# Designing a nanobody against MORN repeat containing 2

The target is MORN repeat containing 2, from Gnathostomata: NQVAVCAELLFLSLQATELAAQGESQSSENLSSTPVSTPEVFKINFIFPNGDKYDGDCTRTSSGIFERNGIGIHTTPNGIVYTGSWKDDKMNGFGRLEHFSGAVYEGNFKDNMFHGLGTYTFPTGAKYTGNFNENRVEGEGQYTDIHGLEWCGNFHFTAAPGLRLKLHM

The starting nanobody, numbered sequentially like the target: QVQLQESGGGLVQAGGSLRLSCAASGNISSFLIVGWYRQAPGKEREFVAGILSSGTYYADSVKGRFTISRDNAKNTVYLQMNSLKPEDTAVYYCAASDRSRPRFYWGQGTQVTVSS

The predicted pose of the binder on its target:
């Protein structure tokens, strides 16, 4: 279980990074210079050259480049979906990241990475709830296996030393 | 069709508290994401607090001071704001994402002003 948990978390975090890289390359659309006052939020429905789609809030920078800012959905052709908050063209705040395998992360994001409190649901239905730092699992957390048994302990990037079974009494 | 209406904003001194409410005209149980955002003058809108199926989530700047909650029977989302600081001054917006369709709803906003 510890190996499977670590491998799955690493896999999903690499996909979060990959999604951010794809979005970054698409910010150079043809727009005129604008005033430097309060940026206005507008809704956009955009299809990236690689087939990714974004439906949500955007703002335009002072140089005329638009960035995802607010709340929106970003979808890849192979079925990876992020629904949540965006800041400065990065996943930031909170959201839900779904992978086509059935894996799901729900929780805090900071600059395209899992950060803070989050719940990772494995394709099997097992869950981990705890703290993330730059896509890595750290600190106190709870793992719920496929049978509903809860295991508590301190978790670290590749393994969770000292796991304890949490009994529902 | 879904409408969100914020209330509870106002002027408060630093260290004080306010409770914001967001009343929904639609079926709030159908929302995938419900949250509070804020926008200070000259700044971009930023995430404050949110509710997902797995629990509640907060921006680092408000952890321990703000609490988001939901009352499904009243179709209302709350933001309890304690230990307010001048930098919390902003227009606060309620937002929700519809589970049945990829659609986002924003409220009109409520002004919160924290004076030193």
């Amino acid at each position: 279980n510890q190996v499977a948990v670590c491998a799955e978390l690493l896999f999903l975090s690499l996909q979060a990074t990959e999604l951010a890289a794809q979005g970054e390359s698409q910010s150079s659309e043809n727009l005129s210079s604008t005033p430097v006052s309060t940026p206005e939020v507008f809704k956009i429905n955009f299809i990236f050259p690689n087939g990714d789609k974004y439906d949500g809030d955007c703002t335009r920078t002072s140089s005329g480049i638009f960035e995802r800012n607010g709340i929106g959905i970003h979808t890849t052709p192979n079925g990876i979906v992020y629904t949540g908050s965006w800041k400065d063209d990065k996943m930031n705040g909170f959201g839900r990241l779904e992978h086509f395998s059935g894996a799901v992360y729900e929780g805090n994001f900071k600059d395209n990475m899992f950060h803070g409190l989050g719940t990772y649901t494995f394709p099997t239905g097992a869950k981990y709830t705890g703290n993330f730092n730059e896509n890595r699992v750290e600190g106190e957390g709870q793992y719920t296996d496929i049978h509903g048994l809860e295991w508590c302990g301190n978790f670290h990037f590749t393994a969770a030393p000292g796991l304890r079974l949490k009994l529902h009494m | 069709q879904v409408q969100l209406q914020e209330s509870g904003g106002g002027l408060v001194q630093a260290g004080g508290s306010l409770r914001l409410s967001c009343a929904a005209s639609g079926n709030i149980s159908s929302f995938l994401i419900v949250g509070w955002y804020r926008q200070a003058p000259g700044k971009e809108r930023e995430f404050v607090a949110g509710i997902l199926s797995s629990g509640t989530y907060y921006a680092d700047s408000v952890k321990g001071r703000f609490t988001i909650s939901r009352d499904n029977a009243k179709n209302t989302v709350y933001l309890q704001m304690n230990s307010l600081k001048p930098e919390d001054t902003a227009v606060y917006y309620c937002a929700a994402s519809d589970r049945s369709r990829p659609r986002f709803y924003w409220g009109q906003g409520t002004q919160v002003t924290v004076s030193s």

All structures and outcomes here are computed predictions, with no experimental confirmation.

## Trial 1: Ser54 to glycine

Suppose the binder has glycine in place of Ser54, in CDR2. Is that an upgrade for binding?

Result: No, a large predicted downgrade. Ser54 hydrogen-bonds to target Glu106 through both backbone and side chain, and lies against target Thr119. With glycine, the binder cannot be placed reliably. Losing the hydroxyl and loosening the loop may both contribute.

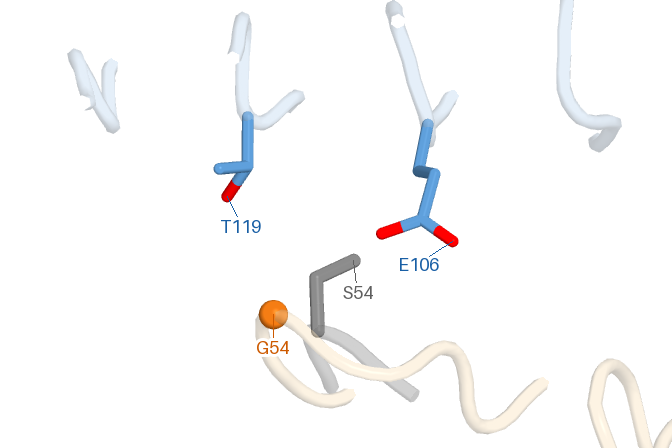
Glycine in place of Ser54 near target Glu106 and Thr119, with old side chains gray, new ones orange and target residues blue. In every panel, a dashed line is a polar contact in that particular model; a bond that most other predictions lack is treated as absent in the text.

## Trial 2: Ser54 to arginine, Tyr57 to phenylalanine

Is the effect on affinity of arginine in place of Ser54 and phenylalanine in place of Tyr57 positive, negative or null?

Result: Strongly negative, as predicted. Binder Tyr57, also in CDR2, covers target Phe94, Glu106, Gly107, Asn108 and Leu117, and hydrogen-bonds to the Glu106 backbone. Phenylalanine lacks its hydroxyl, while arginine may be too long for serine's niche. Either could explain why no dependable complex emerges.

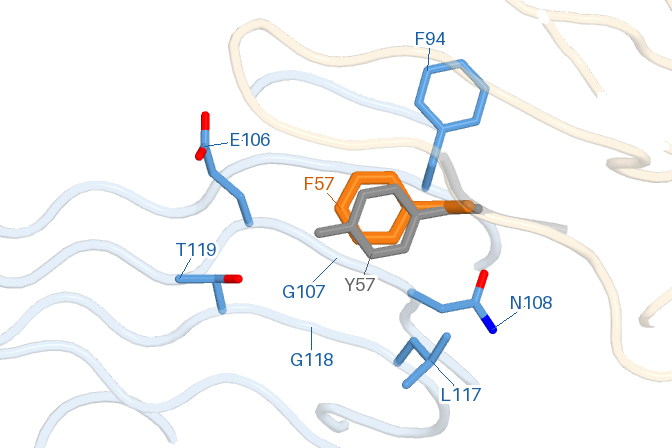
Phenylalanine in place of Tyr57, with target Phe94, Glu106 and Leu117.

## Trial 3: Pro102 to arginine

Can you tell me whether arginine in place of Pro102, in CDR3, weakens or strengthens the binder's grip?

Result: It strengthens the predicted grip. Proline rests against target Ile73, whereas arginine only grazes that residue and target Val81, so the contacts do not explain the gain. Arg102 joins the working design.

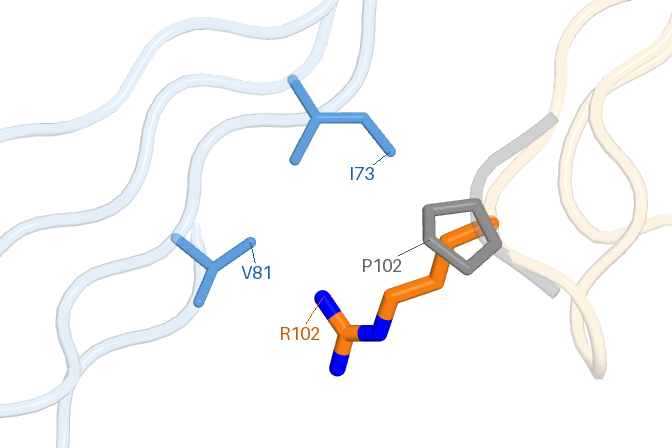
Arginine in place of Pro102, with target Ile73 and Val81.

## Trial 4: Ser53 to proline, Tyr57 to aspartate

With proline in place of Ser53 and aspartate in place of Tyr57, is the target held more firmly than by the working design?

Result: No, far less firmly in the prediction, and the binder's position becomes uncertain. Ser53, in CDR2, hydrogen-bonds to target Glu106, but proline has neither a hydroxyl nor a backbone NH to offer. Aspartate trades a broad ring for a negative charge that this glutamate may repel.

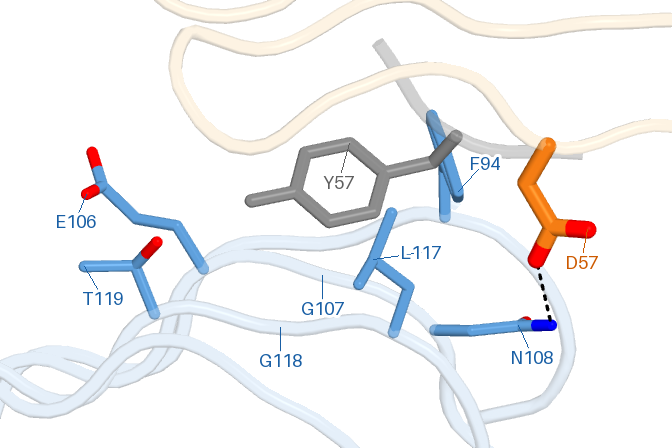
Aspartate in place of Tyr57, with target Phe94, Glu106 and Asn108.

## Trial 5: Gly50 to alanine, Tyr57 to isoleucine

Frankly, is alanine in place of Gly50, with isoleucine in place of Tyr57, bad news for binding?

Result: Yes, predicted binding suffers badly, and no trustworthy arrangement appears. Gly50, in CDR2, just brushes target Phe94, where a side chain might lack room. Isoleucine is hydrophobic but cannot reproduce tyrosine's flat face or hydroxyl. Their separate effects are unknown.

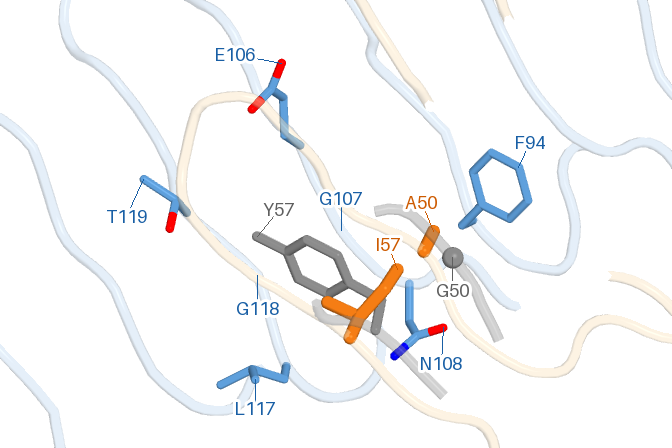
Isoleucine in place of Tyr57 and alanine in place of Gly50, with target Phe94 and Glu106.

## Trial 6: Gly50 to aspartate, Phe104 to lysine

How do aspartate in place of Gly50 and lysine in place of Phe104 alter recognition of the target?

Result: Predicted recognition worsens sharply. Phe104, in CDR3, sits on a largely nonpolar strand surface formed by target Ile71, Gly72, Ile73 and Thr83. Lysine brings a charge to that patch, and aspartate brings one toward target Phe94. Burying charge is costly, which may be why the model finds no convincing fit.

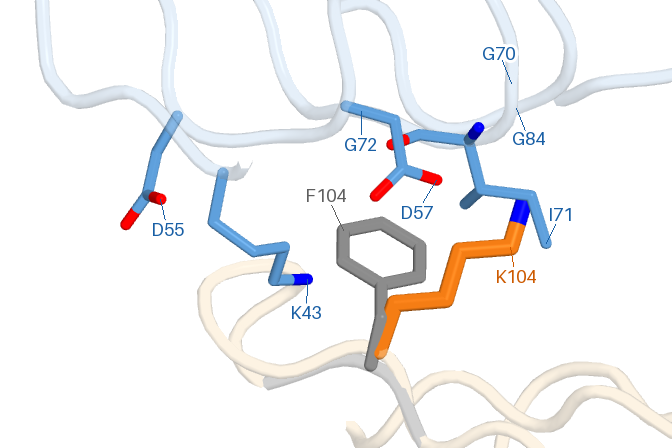
Lysine in place of Phe104, overlaid on the earlier pose, with target Lys43, Ile71 and Gly72.

## Trial 7: Ser53 to glycine, Tyr57 to phenylalanine

Suppose we put glycine in place of Ser53 and phenylalanine in place of Tyr57. Is that an upgrade?

Result: No, a steep predicted downgrade, with the docking unresolved. Both replacements remove hydroxyls from residues that hydrogen-bond to target Glu106. Keeping an aromatic ring at binder position 57 is insufficient in this pairing.

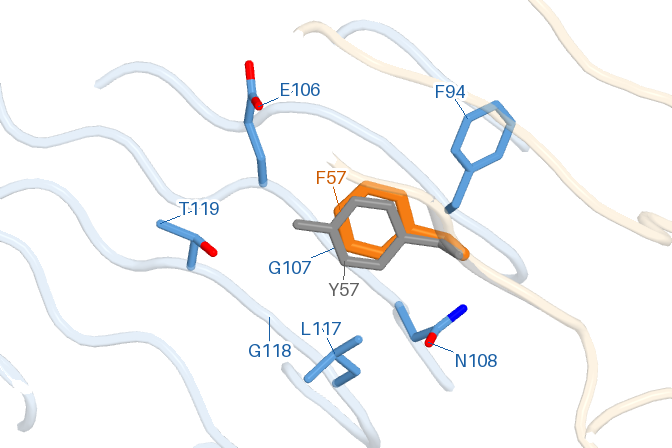
Phenylalanine in place of Tyr57, overlaid on the earlier pose, with target Phe94 and Glu106.

## Trial 8: Val34 to isoleucine, Asp98 to leucine

Do isoleucine in place of the binder's Val34 and leucine in place of its Asp98 have a positive, negative or null effect on affinity?

Result: Positive, by prediction. Position 34, in CDR1, only skims target Phe94 before and after, and position 98, in CDR3, makes no lasting target contact either way. The contacts leave the gain unexplained, though better loop support is conceivable. Both replacements enter the working design.

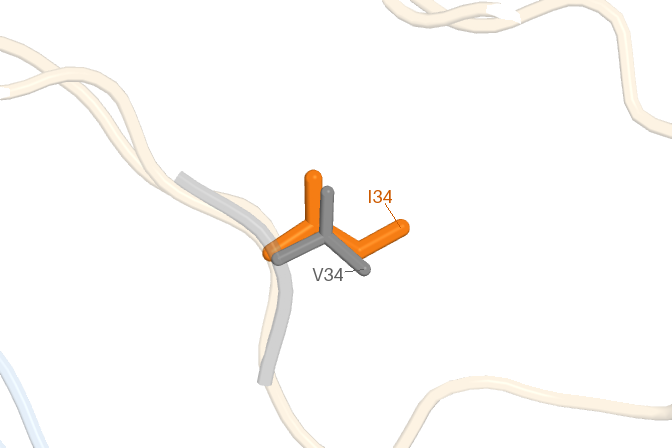
Isoleucine in place of Val34, with no target residue near enough to draw.

## Trial 9: Ile33 to methionine, Leu52 to methionine

Would you say methionine in place of both Ile33 and Leu52 weakens or strengthens the grip?

Result: The modelled grip strengthens. In CDR1, Met33 keeps isoleucine's contacts with target Thr83 and Phe94 and also reaches Gly84 and Gly95. In CDR2, Met52 retains leucine's contacts with target Phe94, Gly95 and Glu106. Flexible, unbranched chains plausibly settle well onto the flat surface these glycines leave, although neither methionine is tested alone.

Elsewhere, binder Trp106 gains a hydrogen bond to target Asp57, while binder Ser53 loses its bond to target Glu106. Both methionines are carried forward.

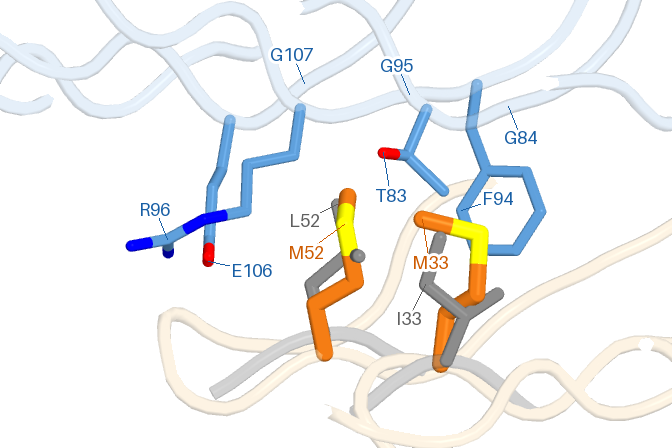
Methionines in place of Leu52 and Ile33, with target Thr83, Gly84, Phe94 and Gly95.

## Trial 10: Ser53 to isoleucine, Phe104 to threonine

I wonder, do isoleucine in place of Ser53 and threonine in place of Phe104 hold the target more firmly than the working design does?

Result: No, about as firmly, the model suggests. Ser53 now hardly reaches target Glu106, and isoleucine does likewise. Thr104 keeps only Ile71 from phenylalanine's target patch but hydrogen-bonds to target Lys43, while binder Trp106 picks up target Gly70. These gains may offset the lost packing. The working design is unchanged.

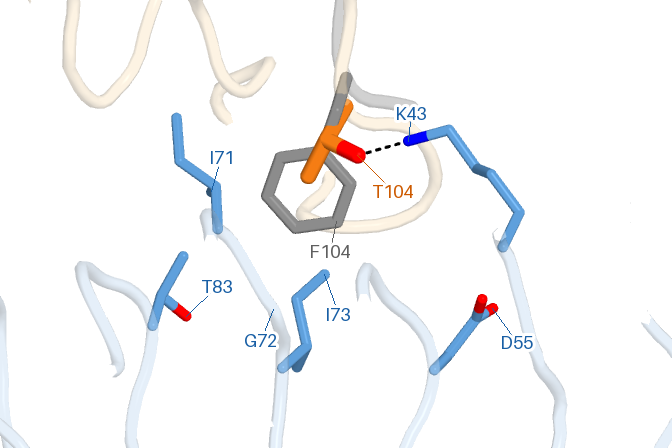
Threonine in place of Phe104, with target Lys43, Ile71 and Ile73.

## Trial 11: Arg102 to glycine, Phe104 to leucine

Honestly, is glycine in place of Arg102, with leucine in place of Phe104, bad news?

Result: Yes, predicted binding suffers. Position 102 remains in marginal contact with target Ile73. Leucine preserves most of phenylalanine's contacts but misses target Thr83. Binder Trp106 gains packing against target Asp57, yet binder Arg101 loses its salt bridge to target Glu98. A looser loop or thinner packing could be responsible, and neither replacement is kept.

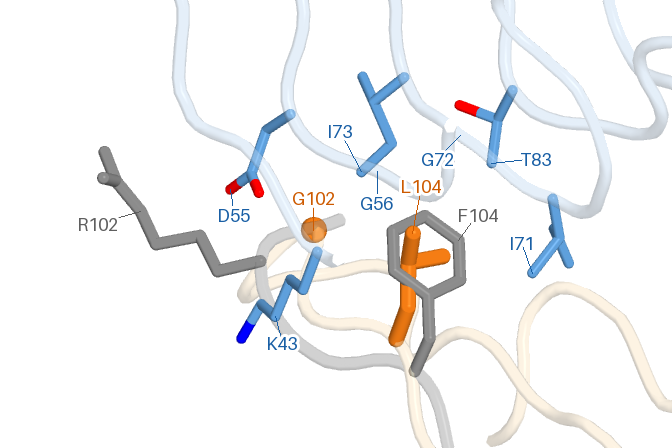
Leucine in place of Phe104 and glycine in place of Arg102, with target Ile71, Ile73 and Thr83.

## Trial 12: Gly50 to aspartate, Tyr57 to phenylalanine

What do aspartate in place of Gly50 and phenylalanine in place of Tyr57 do to recognition?

Result: Computed recognition worsens greatly, leaving no credible complex. A charge near target Phe94 and a missing hydroxyl near target Glu106 are both plausible causes. Each replacement has accompanied a collapse before, but never alone.

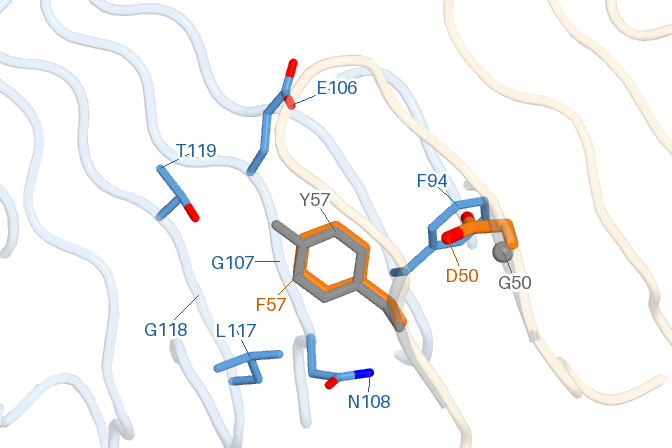
Phenylalanine in place of Tyr57 and aspartate in place of Gly50, overlaid on the earlier pose, with target Phe94 and Glu106.

## Trial 13: Tyr57 to arginine, Tyr58 to glutamate

Imagine arginine in place of Tyr57 and glutamate in place of Tyr58. Is that an upgrade?

Result: No, a severe predicted downgrade, without a well-defined binding mode. Tyr58, in CDR2, bonds to target Asn108 through its backbone, which glutamate could in principle also do. Suspicion therefore leans toward losing Tyr57's broad contact, though the pair cannot prove it.

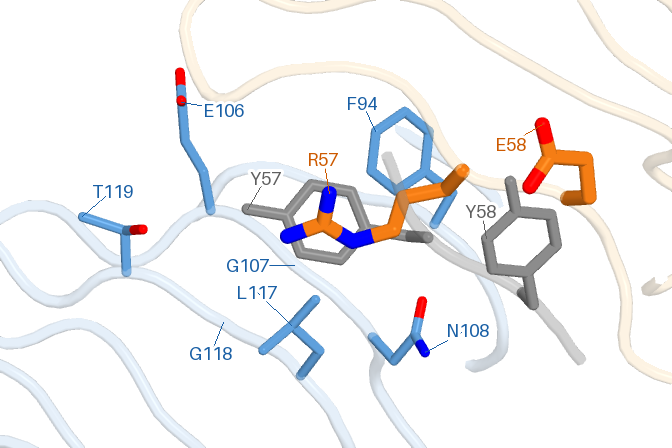
Arginine in place of Tyr57 and glutamate in place of Tyr58, with target Phe94, Glu106 and Asn108.

## Trial 14: Tyr58 to methionine, Arg101 to lysine

Is the effect of methionine in place of Tyr58 and lysine in place of Arg101 positive, negative or null?

Result: Essentially null for predicted affinity. Met58 preserves the backbone bond to target Asn108, suggesting the ring is dispensable. In CDR3, Lys101 gives up arginine's contact with target Ile73 and salt bridge to target Glu98. Binder Arg102 now settles against Ile73, perhaps compensating. The working design stands.

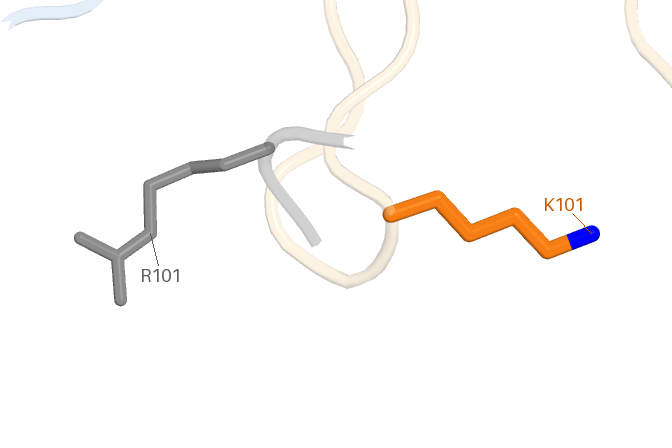
Lysine in place of Arg101, with the old binder overlaid on the new pose and no target residue near enough to draw.

## Trial 15: Gly50 to tyrosine, Met52 to tyrosine

Can you say whether tyrosine in place of both Gly50 and Met52 weakens or strengthens the grip?

Result: It greatly weakens the expected grip, and the binder's placement is unreliable. Gly50 lies at the edge of target Phe94, and Met52 already fits against Phe94, Gly95 and Glu106. Bulky rings probably crowd this area.

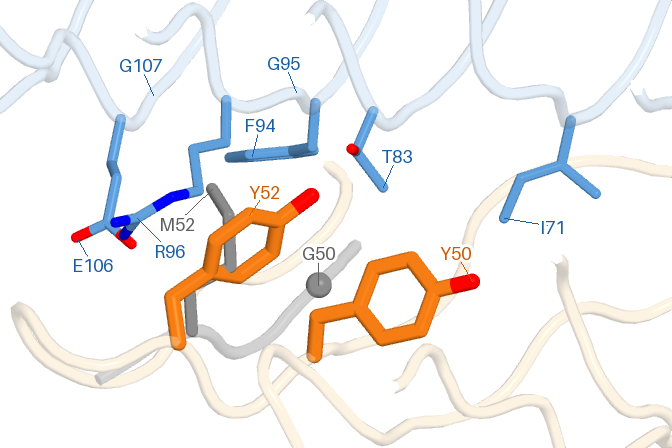
Tyrosines in place of Met52 and Gly50, with target Phe94, Gly95 and Glu106.

## What this target wants from a binder

The best design carries Met33, Ile34, Met52, Leu98 and Arg102. It is predicted to bind far better than the start, through a confidently modelled interface.

Its sequence: QVQLQESGGGLVQAGGSLRLSCAASGNISSFLMIGWYRQAPGKEREFVAGIMSSGTYYADSVKGRFTISRDNAKNTVYLQMNSLKPEDTAVYYCAASLRSRRRFYWGQGTQVTVSS

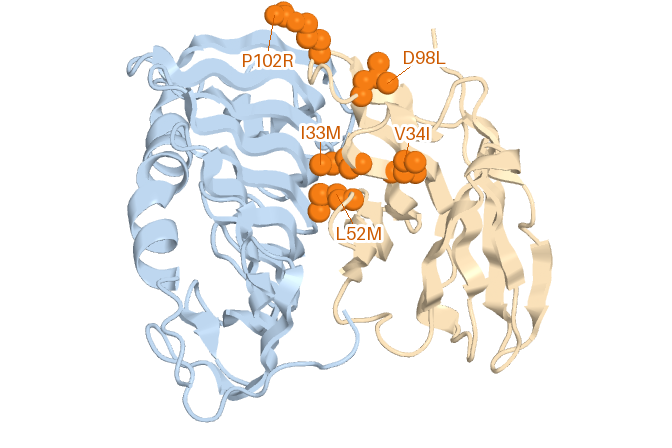
The final complex, with the target pale blue, the binder pale orange and the changed side chains as orange spheres.

The predictions favor hydrophobic cover around target Phe94, supplied by binder Met33, Phe47, Met52 and Tyr57, alongside hydrogen bonds to target Glu106 from binder Ser54 and Tyr57. They argue for keeping the small hydroxyl side chain at 54. Every variant replacing Tyr57 or enlarging Gly50 fares far worse, so both moves look best avoided, although each always comes with another replacement.

Around target Ile71 and Ile73, the predictions favor arginine over proline at binder position 102 and accept phenylalanine at 104. Threonine there is tolerated in one pairing, whereas pairings with leucine or lysine lose ground. Binder position 58 appears to contribute mainly its backbone, and Arg101's salt bridge seems replaceable.

The binder's framework completes the modelled interface, with Tyr37, Asp60 and Trp106 hydrogen-bonding to target Ser85, His115 and Asp57 respectively. Overall, the predictions favor flexible hydrophobic side chains on the target's flat strands, preserved hydroxyls beside its Glu106, and no added charge or bulky rings against its Phe94.